Biochemist: What is the target, and where does the binder sit?

Structural biologist: The target is oncomodulin, a small calcium-binding protein of the parvalbumin family. The binder, a nanobody, is modelled against its C-terminal helices, the acidic loop between them and a stretch nearer the N-terminus. All structures and binding outcomes here are computed, not measured.

Biochemist: The target sequence is: MSITDILSAEDIAAALQECQDPDTFEPQKFFQTSGLSKMSASQVKDIFRFIDNDQSGYLDGDELKYFLQKFQSDARELTESETKSLMDAADNDGDGKIGADEFQEMVHS

The starting nanobody is: EVQLVESGGGLVQAGGSLRLFCAASGFTVSNSNISWLRQAPGKRREWVALININGDIFYADSVKDRFTISRDNAKNTVSLQMNSLKPEDTAIYFCARRVYGGPDGIPRALRYWGQGTQVTVSS

Predicted starting complex, target first:
Amino acid sequence: MSITDILSAEDIAAALQECQDPDTFEPQKFFQTSGLSKMSASQVKDIFRFIDNDQSGYLDGDELKYFLQKFQSDARELTESETKSLMDAADNDGDGKIGADEFQEMVHS
Amino acid sequence: EVQLVESGGGLVQAGGSLRLFCAASGFTVSNSNISWLRQAPGKRREWVALININGDIFYADSVKDRFTISRDNAKNTVSLQMNSLKPEDTAIYFCARRVYGGPDGIPRALRYWGQGTQVTVSS
């Protein structure tokens, strides 16, 4: 499946535009503008599996810096500060990994 | 000062029920994202349920249809009704507050934790 099977390309573009400058990424605003916060838990977990490049069941910090690029390939990388912030927000255990349930909780918070 | 205090834990037989409470001070639960999480010995802390600021409710698959989260704005508490308990539900249960905000480039989500309450389900 494709990410645009769940989220509209227009909403994705709007969300990326809102955070196009470094250090302007805000997770909750991105999830709201992209429409991800309105999706079912199942749809959010489908997006998580799409983002999880190596299908390890987890996202780590190296993968998170490319978070925006999963939605549009020419998007910028997250800054080190943004990557750390996103990891800290979702990582319930402090082990540097975000699972599907943690991702879904963050999206719907 | 923000505080979360869990209560209601105890020993219960499999198939039984238990209700946990999370008492909040220093903020209002009606304007907050509140989650229940649990941690069994030697395991990662896992998310259980969420009631968000809009009142939307979500559950982990492992507890769906058995657990019910609810919010009591008058008492400033969030509760977790746990039915059909299984031994694998044995864990310390925590409530946590997620806060989004802050200056540009600063962590957007902060989480405040309670001390936890032990739930033990005997076979």
């Amino acid at each position: 499946m494709s990410i645009t099977d769940i989220l509209s390309a227009e909403d994705i573009a709007a969300a990326l535009q809102e955070c196009q400058d470094p250090d302007t990424f805000e997770p909750q605003k991105f999830f709201q503008t992209s429409g991800l916060s309105k999706m079912s838990a199942s749809q959010v977990k489908d997006i998580f599996r799409f983002i999880d490049n190596d299908q390890s069941g987890y996202l780590d910090g190296d993968e998170l810096k490319y978070f925006l690029q999963k939605f549009q390939s020419d998007a910028r990388e997250l800054t080190e500060s943004e990557t750390k912030s996103l990891m800290d927000a979702a990582d319930n255990d402090g082990d540097g990994k975000i699972g599907a349930d943690e991702f879904q909780e963050m999206v719907h918070s | 000062e923000v505080q979360l205090v869990e209560s209601g834990g105890g020993l219960v037989q499999a198939g039984g029920s238990l209700r946990l409470f999370c008492a909040a001070s220093g903020f209002t639960v009606s304007n907050s994202n509140i989650s229940w999480l649990r941690q069994a010995p030697g395991k990662r802390r896992e998310w259980v349920a969420l009631i968000n600021i809009n009142g939307d409710i979500f559950y982990a698959d492992s507890v769906k249809d058995r657990f019910t989260i609810s919010r009591d704005n008058a008492k400033n508490t969030v509760s977790l009704q746990m039915n059909s308990l299984k031994p694998e539900d044995t864990a310390i249960y925590f409530c946590a507050r997620r806060v989004y905000g802050g200056p540009d480039g600063i962590p957007r989500a902060l989480r405040y934790w309670g001390q936890g309450t032990q739930v033990t389900v005997s076979s």

Numbering runs sequentially along each chain, not by an antibody scheme. Each round modifies the template, meaning the best design so far. I need a binder at least that good. Does Leu50Tyr with Pro107Ala clear the bar?

Structural biologist: No, it is predicted to fall far short. Leu50 in CDR2 rests against the target's Glu105 and His108, while Pro107 in CDR3 has no steady partner. The variant finds no reliable pose. Tyrosine may be too bulky there, but the replacements aren't tested separately.

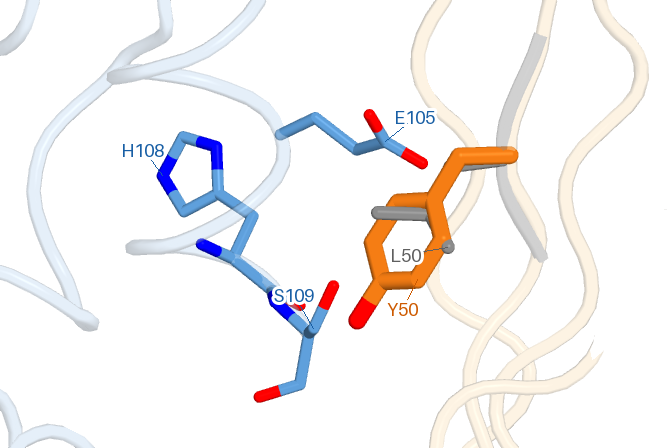
Leu50Tyr overlaid on the template's pose near target Glu105 and His108, with the old side chain gray, the new orange and target residues blue. Dashes in these pictures mark polar contacts in a single prediction; the discussion ignores those that don't recur across predictions.

Biochemist: Consider Arg98Ile. Does it raise, lower or preserve binding?

Structural biologist: It is predicted to preserve it, and the template stays. Arg98 in CDR3 forms a salt bridge with target Glu105 and hydrogen bonds to Ser109 and the Ala89 backbone. Isoleucine merely leans on Glu105. New hydrogen bonds, from binder Arg44 to target Lys97 and binder Pro107's backbone to target Ser85, may compensate.

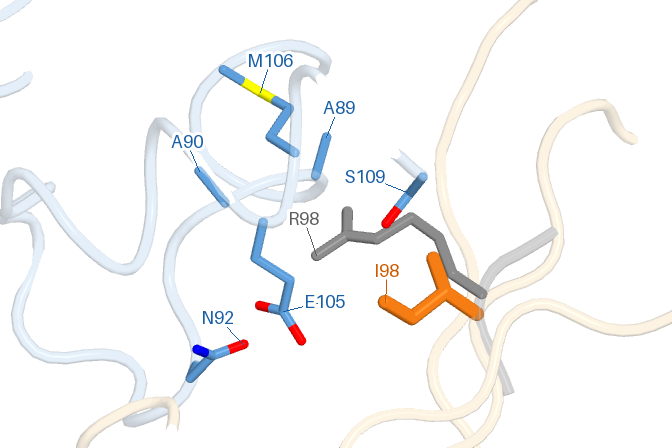
Arg98Ile among target Ala89, Glu105 and Ser109.

Biochemist: Would Phe58Leu make binding worse or better?

Structural biologist: Far worse, by prediction. Phe58 in CDR2 lies against target His108, and with leucine the nanobody can't be placed confidently. A flat aromatic ring probably suits the histidine better than a branched chain.

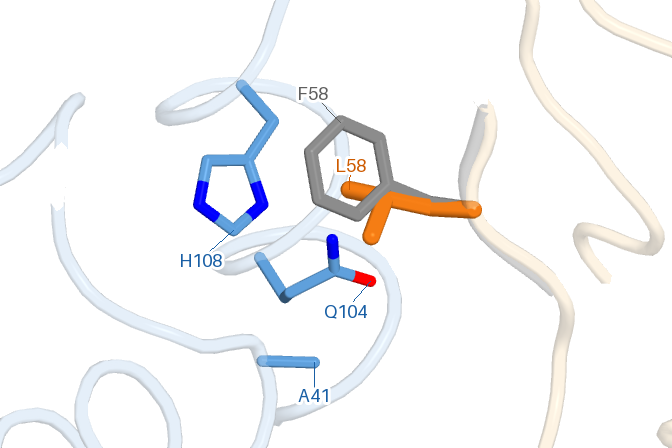
Phe58Leu overlaid on the template's pose near target Ala41, Gln104 and His108.

Biochemist: Pick a word for binding with Gly102Arg: stronger or weaker?

Structural biologist: Stronger, as modelled, so this becomes the template. The CDR3 glycine has no lasting contact, whereas arginine's long, positive side chain reaches target Glu26 for a salt bridge. Binder Ile106 and Pro107 also settle against target Ser81 and Phe25, respectively.

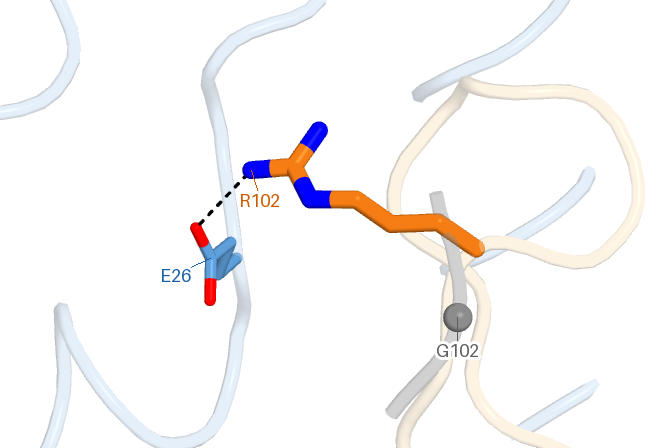
Gly102Arg beside target Glu26.

Biochemist: What is your best estimate for Tyr100Gln with Arg108Asn?

Structural biologist: Weaker predicted binding. In CDR3, Tyr100 rests on target Gln28, which glutamine only grazes. Binder Arg108 just brushes target Ser81 and Ser85, and asparagine holds no contact. The packing by binder Ile106 and Pro107 goes too. This round alone can't apportion the loss.

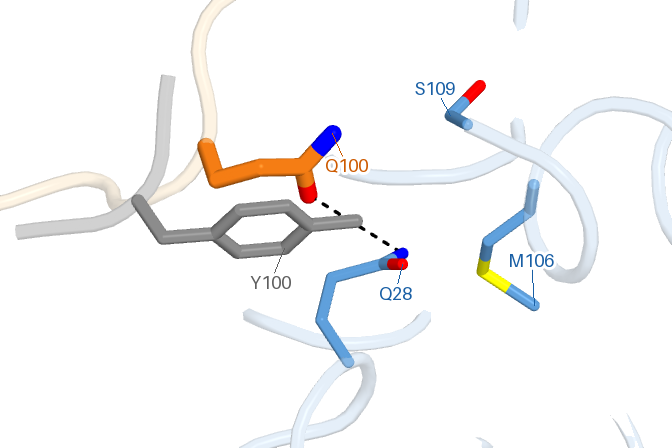
Tyr100Gln near target Gln28, Met106 and Ser109.

Biochemist: Does Phe58Thr weaken or strengthen the association?

Structural biologist: It greatly weakens the predicted association, leaving no dependable pose. Small, polar threonine presumably can't cover target His108 as the ring does.

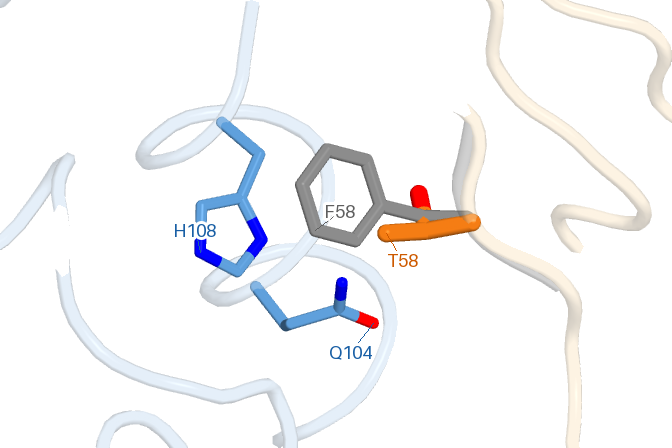
Phe58Thr overlaid on the template's pose near target Gln104 and His108.

Biochemist: With Arg102 in the template, does Arg98Ile clear the bar?

Structural biologist: Yes, it roughly matches the template in the predictions, without displacing it. Arginine's polar contacts again give way to packing against target Glu105, while binder Tyr100 gains a hydrogen bond to target Ser109. Burying a charge costs hydration, so arginine's salt bridge may bring little net benefit.

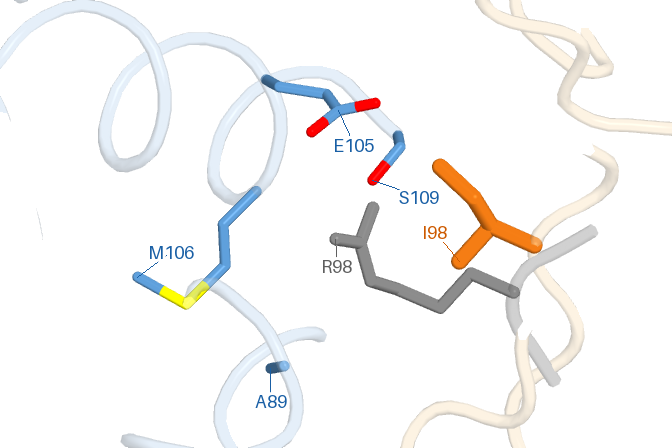
Arg98Ile near target Ala89, Glu105, Met106 and Ser109.

Biochemist: Consider Tyr100Gln alone. Does it raise, lower or preserve binding?

Structural biologist: It lowers predicted binding. Glutamine only skims target Glu26, Pro27 and Gln28, and binder Ile106 and Pro107 again lose packing. This isolates the tyrosine, whose broad ring against Gln28 may steady the surrounding loop.

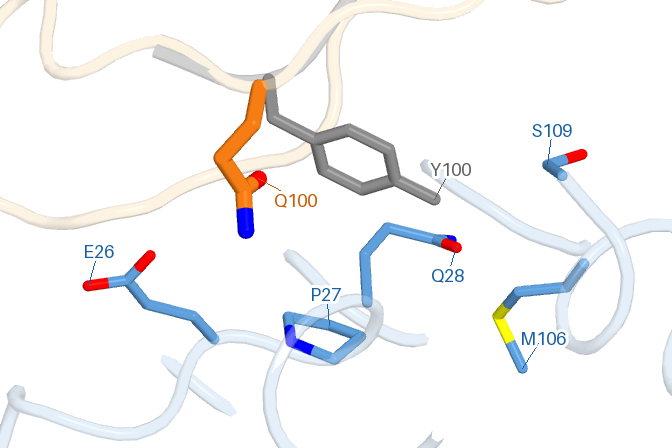
Tyr100Gln near target Glu26, Pro27 and Gln28.

Biochemist: Hypothetically, would Ile106Gly make a worse or better binder?

Structural biologist: A worse one, as computed. This CDR3 residue loses its contact with target Ser81, and the salt bridge from binder Arg102 to target Glu26 disappears. Binder Tyr100 and Arg108 gain hydrogen bonds to the target backbone, but flexible glycine may loosen the loop too much for those to compensate.

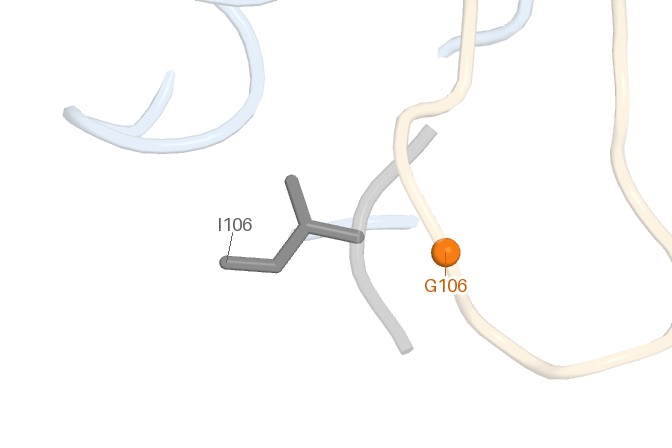
Ile106Gly, with the old binder overlaid on the new pose.

Biochemist: Ser35Asn with Arg98His: stronger or weaker?

Structural biologist: Predicted to be much weaker, with no trustworthy pose. Ser35 in CDR1 hydrogen-bonds to target Glu105, the same carboxylate that binder Arg98 pairs with. Asparagine may crowd it, and histidine is mostly uncharged, but neither replacement can be singled out.

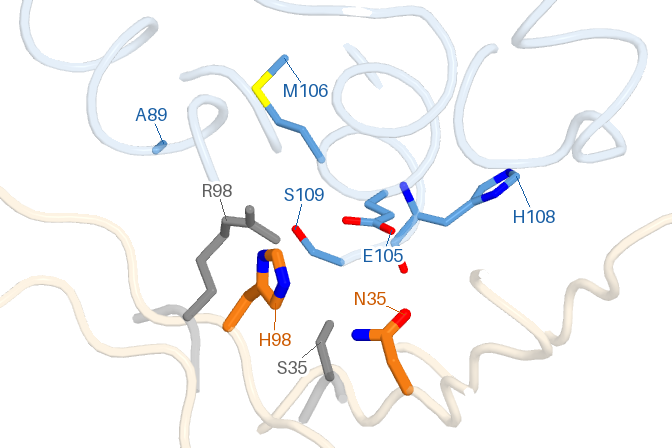
Ser35Asn and Arg98His near target Ala89, Glu105 and Ser109.

Biochemist: Would you estimate that Phe58Ile strengthens, weakens or preserves binding?

Structural biologist: It sharply weakens computed binding, and no convincing pose emerges. Isoleucine is hydrophobic too, so greasiness alone seems insufficient against target His108.

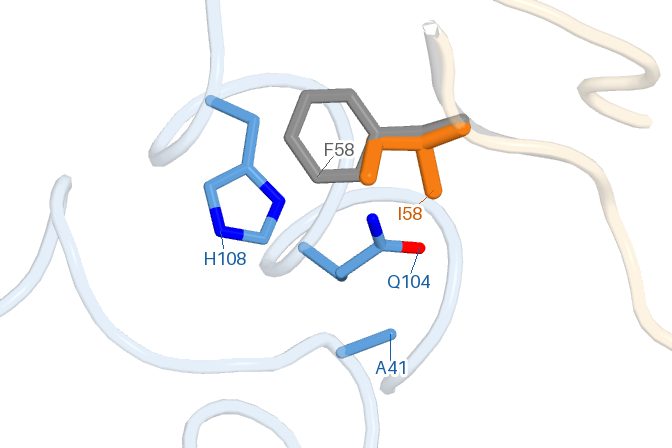
Phe58Ile overlaid on the template's pose near target Ala41, Gln104 and His108.

Biochemist: Does Arg98Ile with Pro107Tyr weaken or strengthen the association?

Structural biologist: It strengthens the modelled association, and both replacements enter the template. Tyr107 keeps proline's backbone hydrogen bond to target Ser85, lies along Glu26 and Pro27, and adds a hydrogen bond to Gln28. Ile98 gives up arginine's polar contacts and hardly reaches target Glu105. Since Arg98Ile alone is about neutral, the tyrosine probably supplies the gain.

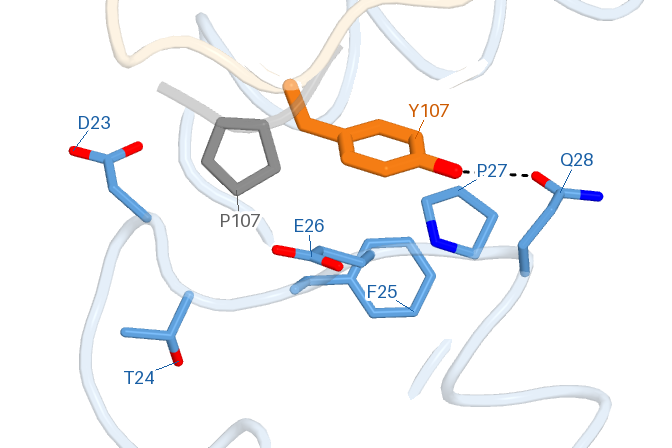
Pro107Tyr beside target Phe25, Glu26, Pro27 and Gln28.

Biochemist: On this template, does Phe58Leu give a binder at least as good?

Structural biologist: No, it is predicted to fall short. This time the complex holds a pose, with leucine touching target Ala41, Gln104 and His108. Touching more neighbours apparently doesn't make up for losing the ring against the histidine.

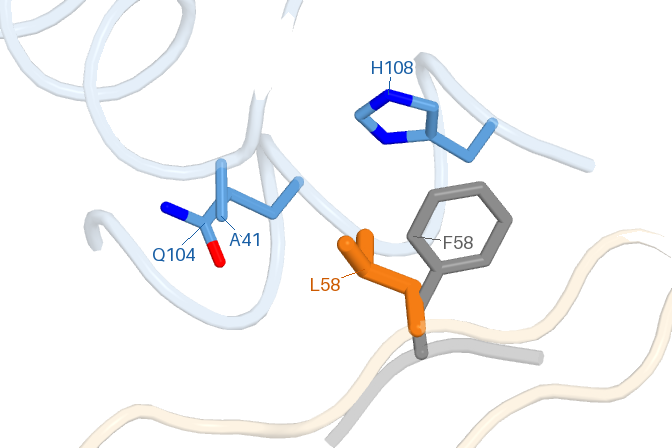
Phe58Leu among target Ala41, Gln104 and His108.

Biochemist: Take Arg111Leu. Is binding raised, lowered or preserved?

Structural biologist: Greatly lowered, in the prediction. Arg111 in CDR3 hydrogen-bonds to target Asn92 and the Ala89 backbone, and pairs with Glu105. Leucine's side chain can do none of this, and the variant's placement becomes uncertain.

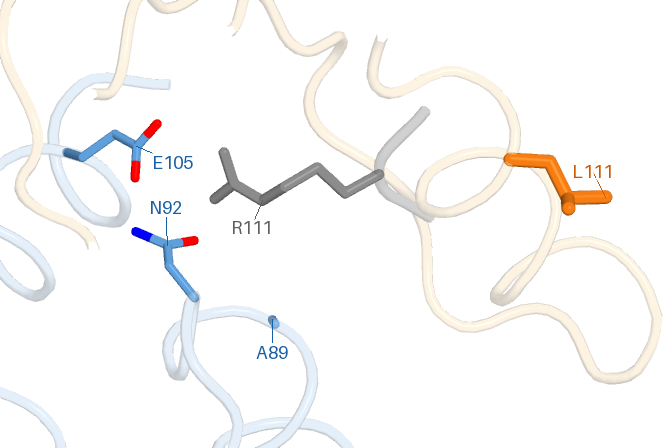
Arg111Leu overlaid on the template's pose near target Ala89, Asn92 and Glu105.

Biochemist: Would Ser35Tyr with Arg111Ser be worse or better?

Structural biologist: Far worse, as modelled, and the pose changes. Both original residues engage target Glu105. Now Tyr35 grazes target Gln20 and Arg76, while Ser111 hydrogen-bonds to target Asp74. Added bulk, lost charge or both could dislodge the nanobody.

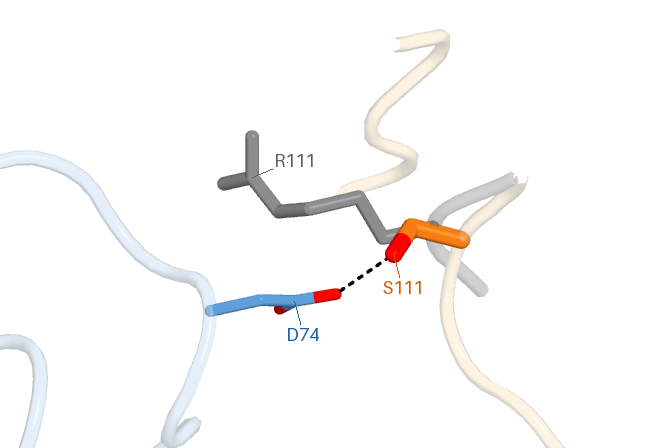
Arg111Ser near target Asp74, with the old binder overlaid on the new pose.

Biochemist: Which word fits Tyr107Ser: stronger or weaker?

Structural biologist: Weaker, by prediction. Serine retains the backbone hydrogen bond to target Ser85 and contact with Glu26, but loses Pro27 and the bond to Gln28. That suggests tyrosine's ring and reach matter, beyond simply carrying a hydroxyl.

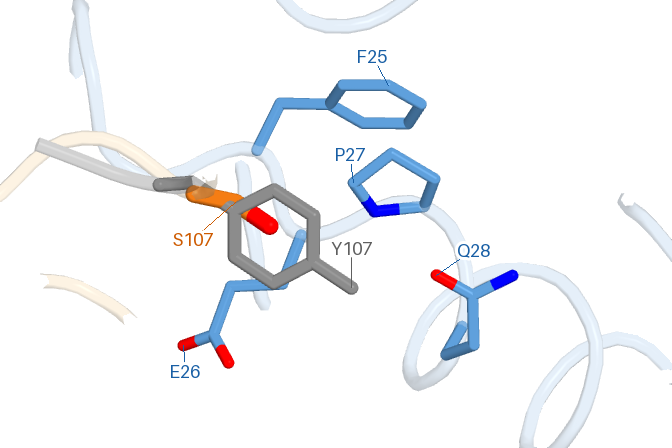
Tyr107Ser beside target Glu26, Pro27 and Gln28.

Biochemist: Could you estimate what Ile98Lys does to binding?

Structural biologist: It strengthens predicted binding and joins the template. Where isoleucine scarcely makes contact, lysine forms a salt bridge with target Glu105 and a hydrogen bond to the Ala89 backbone. Binder Arg111 releases Glu105 and bonds to target Asp88's backbone. Arginine at 98 makes the same contacts yet only ties with isoleucine on earlier templates, so charge alone doesn't explain this. The slimmer lysine may fit this version of the loop better.

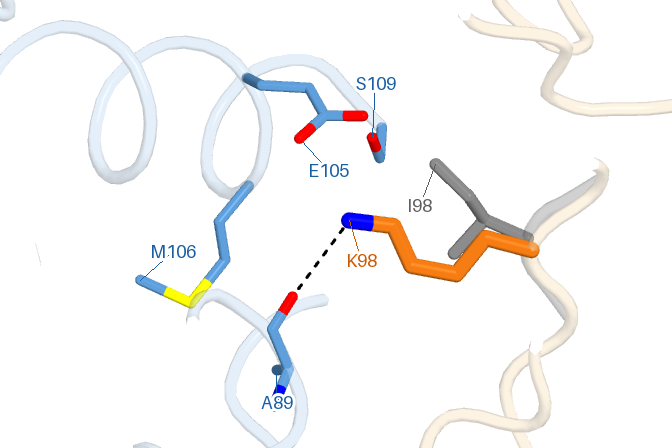
Ile98Lys near target Ala89, Glu105, Met106 and Ser109.

Biochemist: Does Leu50Asn with Tyr107Lys weaken or strengthen the association?

Structural biologist: It is expected to weaken it severely. Asparagine retains only a trace of leucine's contact with target His108. Lys107 gains a salt bridge with target Glu26 but loses Pro27 and Gln28, and binder Ser35 lets go of target Glu105. Lost packing may outweigh the new charge pair, though either replacement could be responsible.

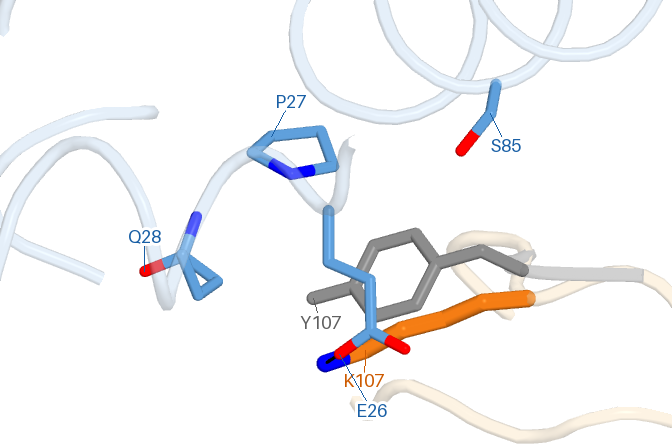
Tyr107Lys near target Glu26, Pro27, Gln28 and Ser85.

Biochemist: Does Tyr100Arg at least match the template?

Structural biologist: No, its predicted binding falls far short. Tyr100 nestles against target Gln28, Ala89 and Ser109, whereas arginine offers just a hydrogen bond to the Ala89 backbone. Binder Arg102 and Tyr107 also stop packing against target Glu26. As with glutamine, removing the ring seems to unsettle its neighbours.

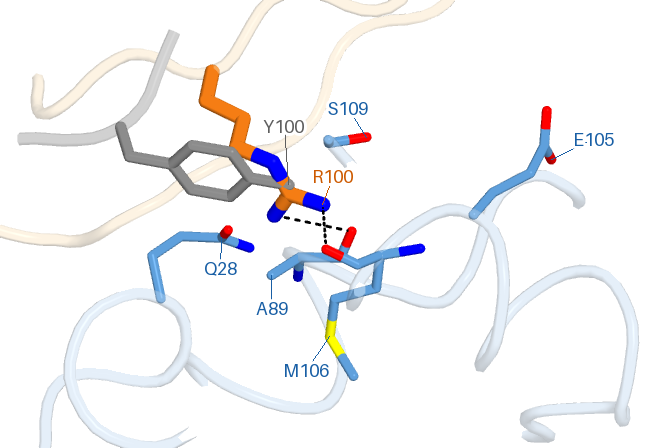
Tyr100Arg among target Gln28, Ala89 and Ser109.

Biochemist: Which design ranks highest overall?

Structural biologist: The one carrying Arg98Lys, Gly102Arg and Pro107Tyr relative to the start. It is predicted to bind far better than the starting nanobody, with a confidently modelled interface. Its sequence is: EVQLVESGGGLVQAGGSLRLFCAASGFTVSNSNISWLRQAPGKRREWVALININGDIFYADSVKDRFTISRDNAKNTVSLQMNSLKPEDTAIYFCARKVYGRPDGIYRALRYWGQGTQVTVSS

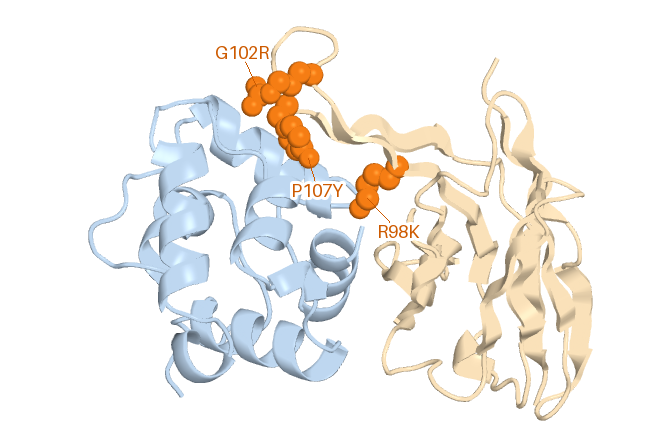
The final complex, with the target pale blue, the binder pale orange and side chains that differ from the start as orange spheres.

Biochemist: So what does this target want from a binder?

Structural biologist: The predictions favor aromatic packing combined with well-placed positive charge. The binder's rings are Phe58 against target His108, Tyr100 against target Gln28, Ala89 and Ser109, and Tyr107 along target Glu26 to Gln28. Its charges are Lys98 at target Glu105, Arg102 at target Glu26, and Arg111 donating hydrogen bonds to target Asn92 and the Asp88 and Ala89 backbone.

They also favor keeping the binder's small Ser35 and hydrophobic Leu50, though these change only in paired replacements. In the framework, Arg44 meets the target's acidic Asp93, Asp95 and Glu102, and Trp47 covers the helix around target Glu105, but neither is varied.

The predictions disfavor nonaromatic replacements at binder positions 58, 100 and 107, glycine at 106 and loss of the arginine at 111. Even on this acidic surface, a positive charge appears to be a poor trade for a well-seated ring.